# Designing a minibinder for a PqqD family protein

A tyrosine on a strand of the PqqD family protein from Pajaroellobacter abortibovis offers a binder both an aromatic ring and backbone hydrogen bonds. This protein is the target of an 83-residue minibinder. Every structure and binding outcome here comes from computation rather than experiment.

Target sequence: MRRNEVPIKIAQDVHARAFDEELIILDLNGGVYYALDPIGARIWEGITRNIPLEEIIEAISIDYDESKERVKEDTLLLIKELEDQKLVIHTPTALSG

Starting binder: MSKREKYEAKKQALRELAALAIEILFERYKRGLLSEKEAIEAAKRVVSGLVRVLKAFIEGVKKGEPPDLTPEDFEPKEELLLQ

In silico complex, binder last:
């Protein structure tokens, strides 16, 4: 499955502020705050900029000297958690825009 | 960035997010996009979240540790890549 090519976007009413390399997220729908460390903030920024997930994974693998397979697995787990918390959503490629 | 500078920046980011949230809710109420009840309930949730953060901050100070704004109420916390 080519999940890293499925458009992912930040959900409605989810806002974030960076501090240093980290991130705080507020989900206005529930009033819940989340924190992401530097790697999570990097993934979030990439999603915000519509960078393909594979490119985000590759950049992280290089910057942190971690295997691409390990980074991909952990990134997909984070994205699943973000989806479970309704912080990100999948959009069909034909409807992205 | 020093540990203290990071904490101050994190507190500023939290303040900005809360202010943004209240501004959004008020604007939606004024435009008729939210009922009074819906706006108040959403604001209560935002404030409840900040209280949890404040409690975690206070607990860190009582233990004599630097404040950590990523307690169990934040997910994910310092660990982005799940094991």
């Amino acid at each position: 499955m080519r999940r890293n090519e499925v458009p992912i976007k930040i959900a409605q009413d989810v806002h974030a502020r960076a501090f240093d390399e980290e991130l705080i997220i507020l989900d206005l729908n529930g009033g819940v705050y989340y924190a992401l460390d530097p790697i999570g903030a990097r993934i979030w920024e990439g999603i915000t900029r519509n960078i393909p997930l594979e490119e985000i994974i590759e950049a992280i693998s290089i910057d942190y000297d971690e295997s691409k397979e390990r980074v991909k697995e952990d990134t997909l787990l984070l994205i699943k958690e973000l989806e479970d918390q309704k912080l990100v959503i999948h959009t069909p490629t034909a409807l992205s825009g | 960035m020093s540990k203290r500078e990071k904490y101050e920046a994190k507190k500023q980011a939290l303040r900005e997010l809360a202010a943004l949230a209240i501004e959004i809710l008020f604007e939606r109420y004024k435009r008729g996009l939210l009922s009074e009840k819906e706006a108040i309930e959403a604001a209560k949730r935002v404030v409840s979240g900040l209280v949890r953060v404040l409690k975690a901050f206070i607990e860190g100070v009582k233990k004599g540790e630097p404040p950590d704004l990523t307690p169990e109420d934040f997910e994910p916390k310092e660990e982005l890549l799940l094991q």

That tyrosine, target Y33, initially meets binder L14 and L50. The binder's first helix also covers target H15, F19, I24, L26 and L28, and forms salt bridges with target D13, R17, D20 and E22.

## Round 1: A19F/L80V

Problem: Where does A19F/L80V stand relative to the starting binder?

Solution: Ahead in predicted binding, so it becomes the running best. Neither binder position 19 (first helix) nor 80 (C-terminal tail) holds a steady target contact before or after. The pose shifts, but the contacts leave the gain unexplained.

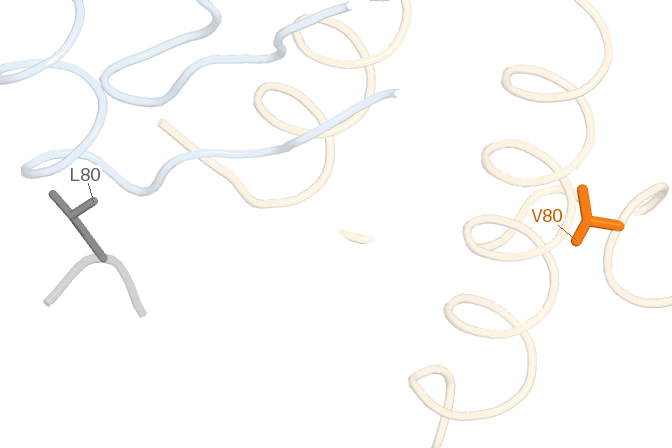
L80V, with the old binder overlaid on the new pose: old side chain gray, new orange, and no target residues (blue elsewhere) near enough to draw. In every panel, a dashed line is a polar contact in that particular model; some don't hold up in repeat predictions, and the text doesn't count them.

## Round 2: E16R/L17K

Problem: If built, would E16R/L17K beat the running best?

Solution: Probably not; it is predicted to fall far short. In the first helix, binder E16 pairs with target R17, while L17 nestles among target H15, A16, R17, I24 and L26. The variant has no reliable pose, plausibly because it confronts R17 with like charge and buries a lysine.

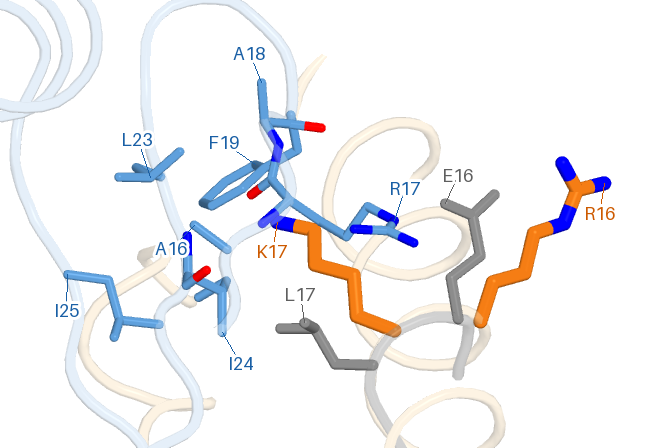
E16R/L17K on the earlier pose, near target A16, R17, F19 and I24.

## Round 3: A42L/L50N

Problem: Explain whether A42L/L50N gains or loses affinity.

Solution: It gains greatly in predicted affinity and becomes the running best. Binder L42, in the second helix, grazes target L28 and N29, which alanine did not. Loop residue 50 releases target Y33, the pose shifts, and binder E16 stops packing against target R17. Freeing Y33 may permit a better arrangement, though neither mutation is tested alone.

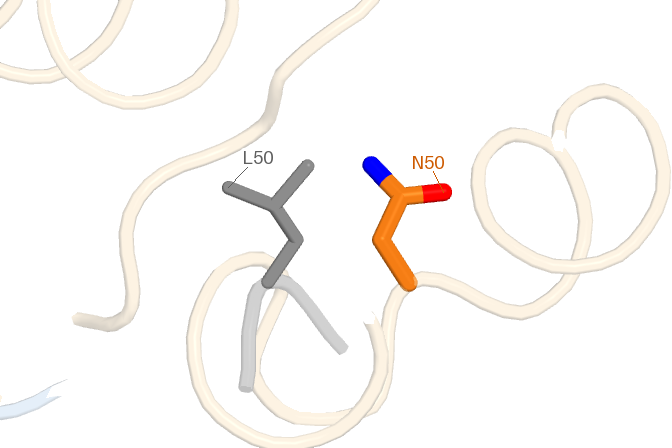
L50N, with the old binder overlaid on the new pose and no target residue within drawing range.

## Round 4: A9Q/I24Y

Problem: Where does A9Q/I24Y stand against the running best?

Solution: Far behind in predicted binding. In the first helix, binder Q9 trades a slight touch on target F19 for a hydrogen bond to the target D20 backbone. Binder Y24 keeps target L28 but leaves H15 to hydrogen-bond with D13. Binder K6 and A13 lose target F19, and binder L20 loses H15, suggesting that the polar gains cannot repay the lost packing.

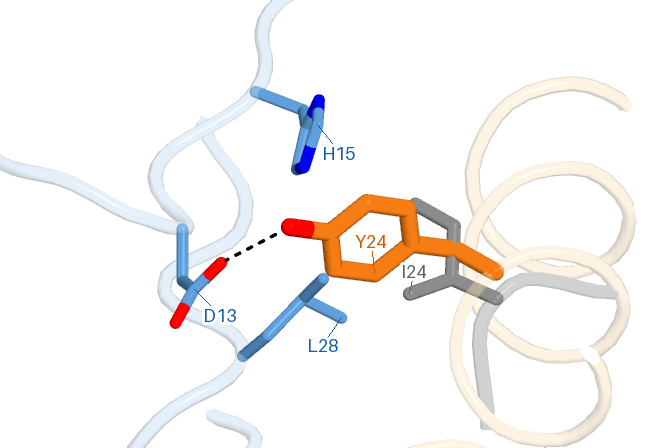
I24Y beside target D13, H15 and L28.

## Round 5: A13P/A18L

Problem: Would A13P/A18L, once made, outperform the running best?

Solution: Probably not; modelled binding is far weaker, with no dependable pose. Binder A13 had rested against target F19, and binder A18 had skimmed target Y33. Proline may distort the first helix, although the leucine could also contribute.

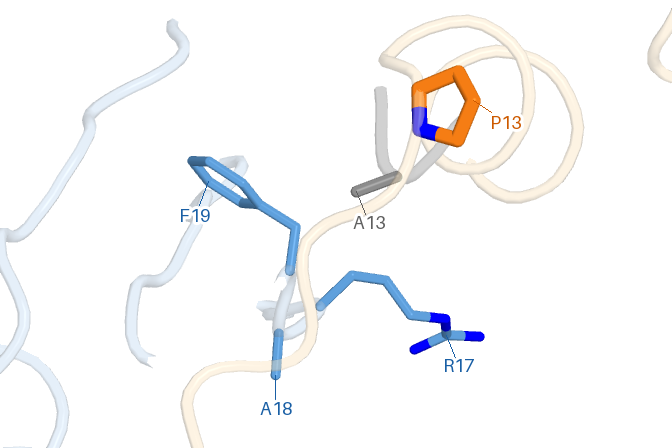
A13P on the earlier pose, near target R17, A18 and F19.

## Round 6: I24W/L42M

Problem: Does I24W/L42M gain or lose affinity?

Solution: It loses much of its predicted affinity. Binder W24 retains target H15 and L28 and adds D13, while M42 settles against L28. However, binder L20 loses H15, L25 loses L28, and R28 loses its salt bridge to D13. As with tyrosine, a large ring here may displace its neighbours.

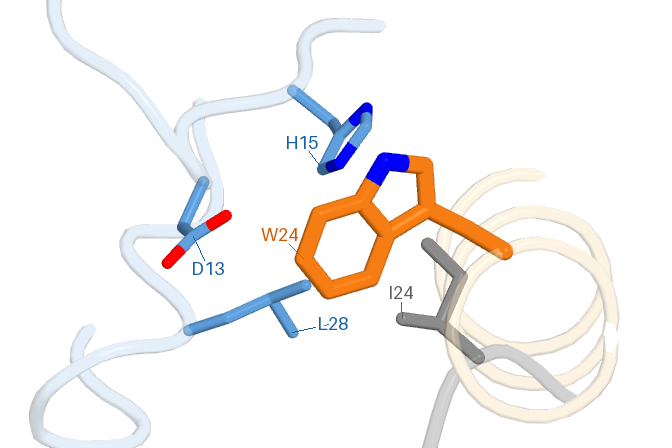
I24W beside target D13, H15 and L28.

## Round 7: A13L/A18V

Problem: Where does A13L/A18V place relative to the running best?

Solution: Far behind, by prediction. Binder L13 reaches beyond target F19 to R17 and I24, and position 18 moves its faint contact from target Y33 to L26. Binder M1 leaves target D20, and binder K10 replaces K6 opposite target E22. The added bulk may reseat the helix unfavorably.

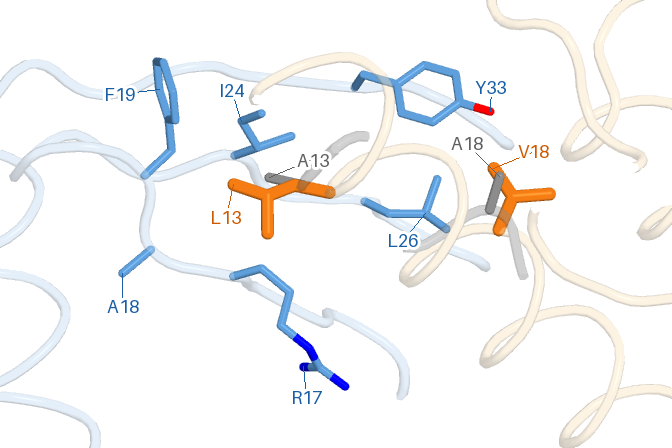
A13L/A18V among target R17, F19, I24, L26 and Y33.

## Round 8: L20E/L82K

Problem: Assuming L20E/L82K were built, would it beat the running best?

Solution: Probably not; expected binding is far poorer, and no trustworthy pose emerges. Binder L20, in the first helix, had covered target H15, whereas tail residue L82 had no consistent contact. Losing that nonpolar cover is a possible cause.

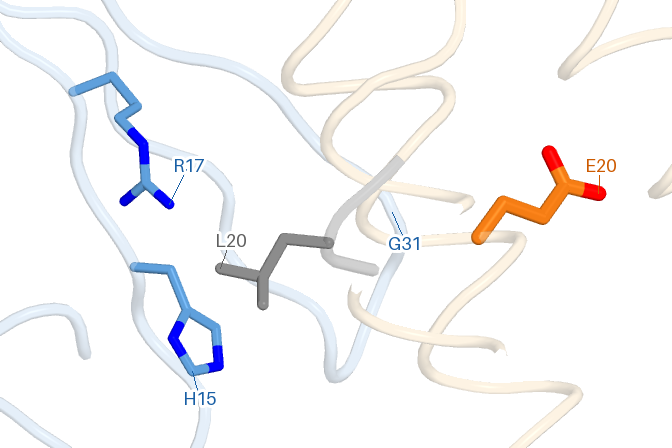
L20E on the earlier pose, near target H15, R17 and G31.

## Round 9: M1R/V46L

Problem: Explain whether M1R/V46L raises or lowers affinity.

Solution: It lowers computed affinity sharply. At the binder's N-terminus, arginine only grazes target D20, where methionine packed. In the second helix, L46 meets target L26 and L28 but lacks valine's backbone hydrogen bond to target Y33. Either loss could matter.

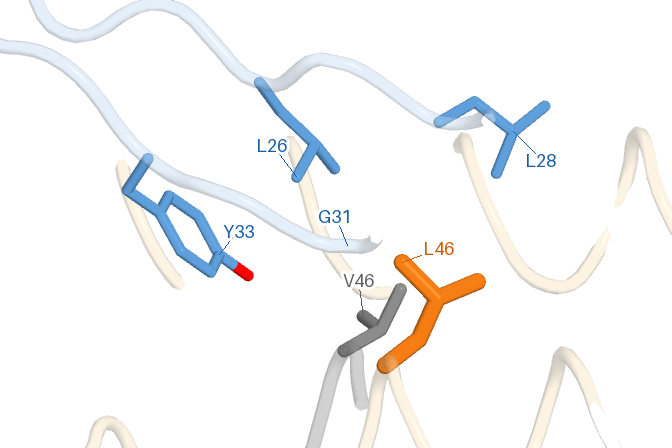
V46L beside target L26, L28, G31 and Y33.

## Round 10: I58E

Problem: Where does I58E stand relative to the running best?

Solution: About level in predicted binding, and it is not carried forward. Binder position 58, in the third helix, has no lasting target contact with either side chain, which probably explains the tolerance.

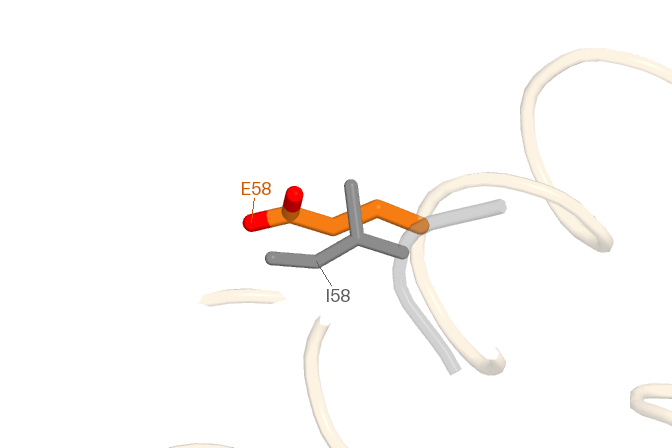
I58E, with no target residue near enough to draw.

## Round 11: A13W/A18W

Problem: If made, would A13W/A18W bind better than the running best?

Solution: Probably not; it falls far short in the prediction. Binder W13 spreads across target R17, A18, F19 and I24, and W18 across target L26, G31, V32 and Y33, well beyond the alanines' reach. Yet binder M1 loses target D20, and K6 loses target F19 and E22. Bulk again seems to dislodge the binder's N-terminal end.

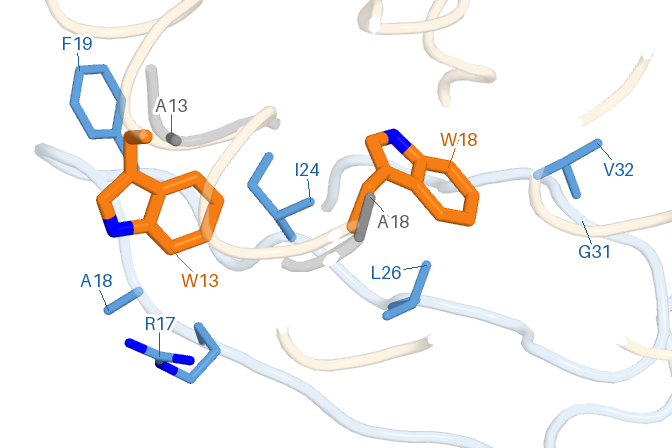
A13W/A18W, with the old binder overlaid on the new pose, near target R17, F19, I24, L26 and V32.

## Round 12: L14V/F19K

Problem: Does L14V/F19K gain or lose affinity?

Solution: It loses heavily in predicted affinity and cannot be placed reliably. In the first helix, binder L14 had contacted target I24 and Y33, while binder F19 had no steady target partner. This round alone cannot separate the two mutations.

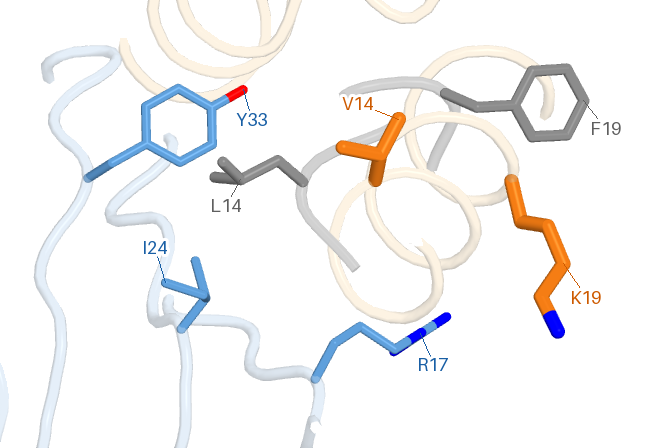
L14V/F19K on the earlier pose, near target R17, I24 and Y33.

## Round 13: A9E/L20E

Problem: Where does A9E/L20E rank against the running best?

Solution: Far behind in modelled binding, with an uncertain pose. Glutamates replace binder A9, which skimmed target F19, and L20, which covered target H15. Both L20E variants fare badly, suggesting that position 20 prefers a nonpolar residue, though neither isolates it.

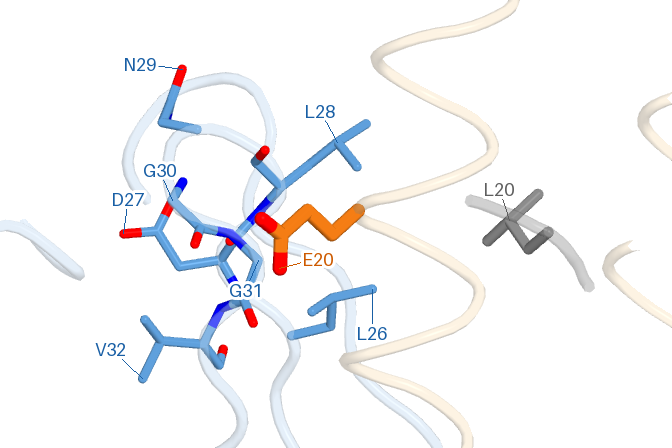
L20E on the earlier pose, with target L26, L28, N29 and V32.

## Round 14: V46I

Problem: Assuming V46I were built, would it beat the running best?

Solution: Probably not; they are predicted to be about even, so valine stays. Binder I46 adds packing against target L26 and L28 without evident benefit. Unlike leucine, it preserves the backbone hydrogen bond to target Y33, perhaps because it shares valine's beta branching.

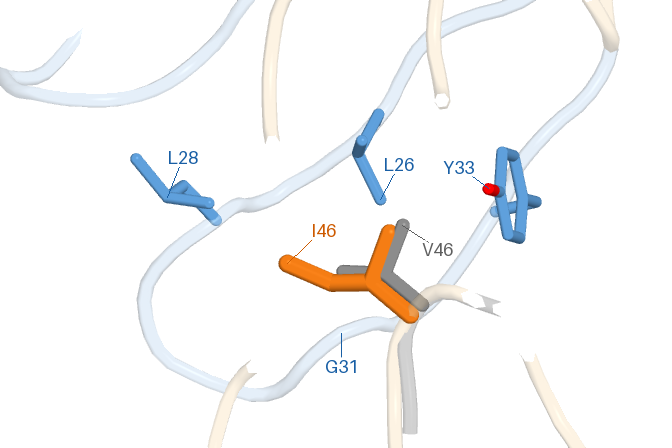
V46I beside target L26, L28, G31 and Y33.

## Round 15: L14V

Problem: Explain whether L14V alone gains or loses affinity.

Solution: It gains predicted affinity and becomes the running best. Binder V14 keeps leucine's contacts with target I24 and Y33, and binder R45 gains a hydrogen bond to the target N29 backbone. The shorter side chain may let the binder settle better. This points to F19K, alone or in combination, as the liability in round 12.

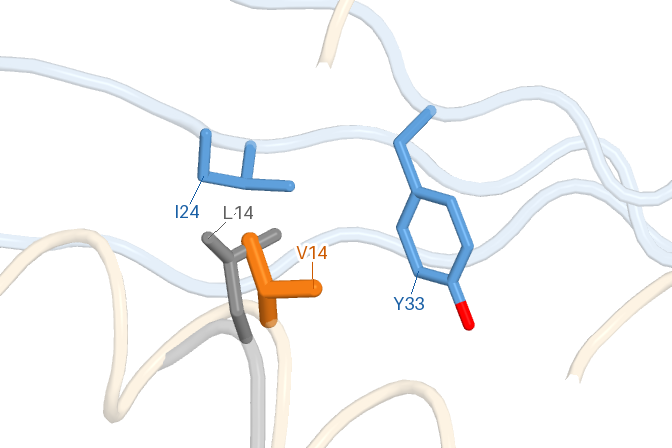
L14V beside target I24 and Y33.

## Round 16: A13G

Problem: Where does A13G stand relative to the running best?

Solution: Behind in predicted binding, so alanine stays. Binder A13 rests against target F19 and I24, whereas glycine merely brushes target R17 and I24. Removing the methyl group probably costs both packing and helix stability.

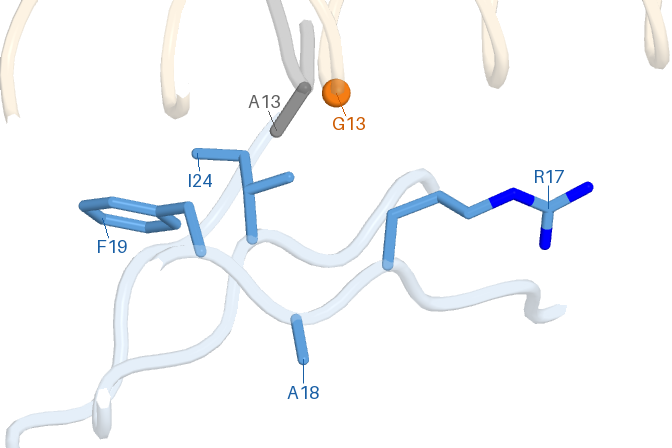
A13G beside target R17, A18, F19 and I24.

## What this target wants

The overall best carries L14V/A19F/A42L/L50N/L80V and is predicted to bind far better than the start, with a confidently modelled interface.

Final binder: MSKREKYEAKKQAVRELAFLAIEILFERYKRGLLSEKEAIELAKRVVSGNVRVLKAFIEGVKKGEPPDLTPEDFEPKEEVLLQ

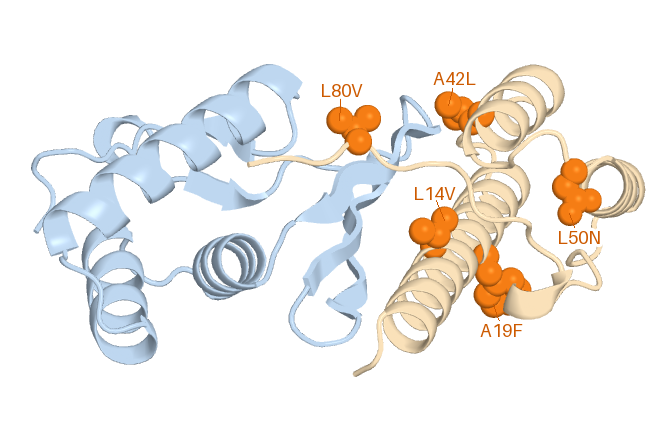
The final complex, target pale blue and binder pale orange, with mutated side chains as orange spheres.

The predictions favor an aliphatic helix face against target H15, F19, I24, L26 and L28: alanine at binder position 13, valine at 14, leucines at 17, 20 and 25, and isoleucine at 24. Around it, binder K6, E16 and R28 complement target E22, R17 and D13, respectively.

Backbone hydrogen bonds complete the favored interface. Binder R45 bonds to target N29, and position 46, as valine or isoleucine, to target Y33. In the tail, binder V80 and L82 pair with the target backbone at Y33 and A35.

The predictions disfavor glycine at binder position 13. On the less certain evidence of paired mutations, they also argue against proline there, added bulk at 13 and 18, large rings at 24, charge reversal at 16, and charges at 17, 19 or 20, even when a variant makes new contacts.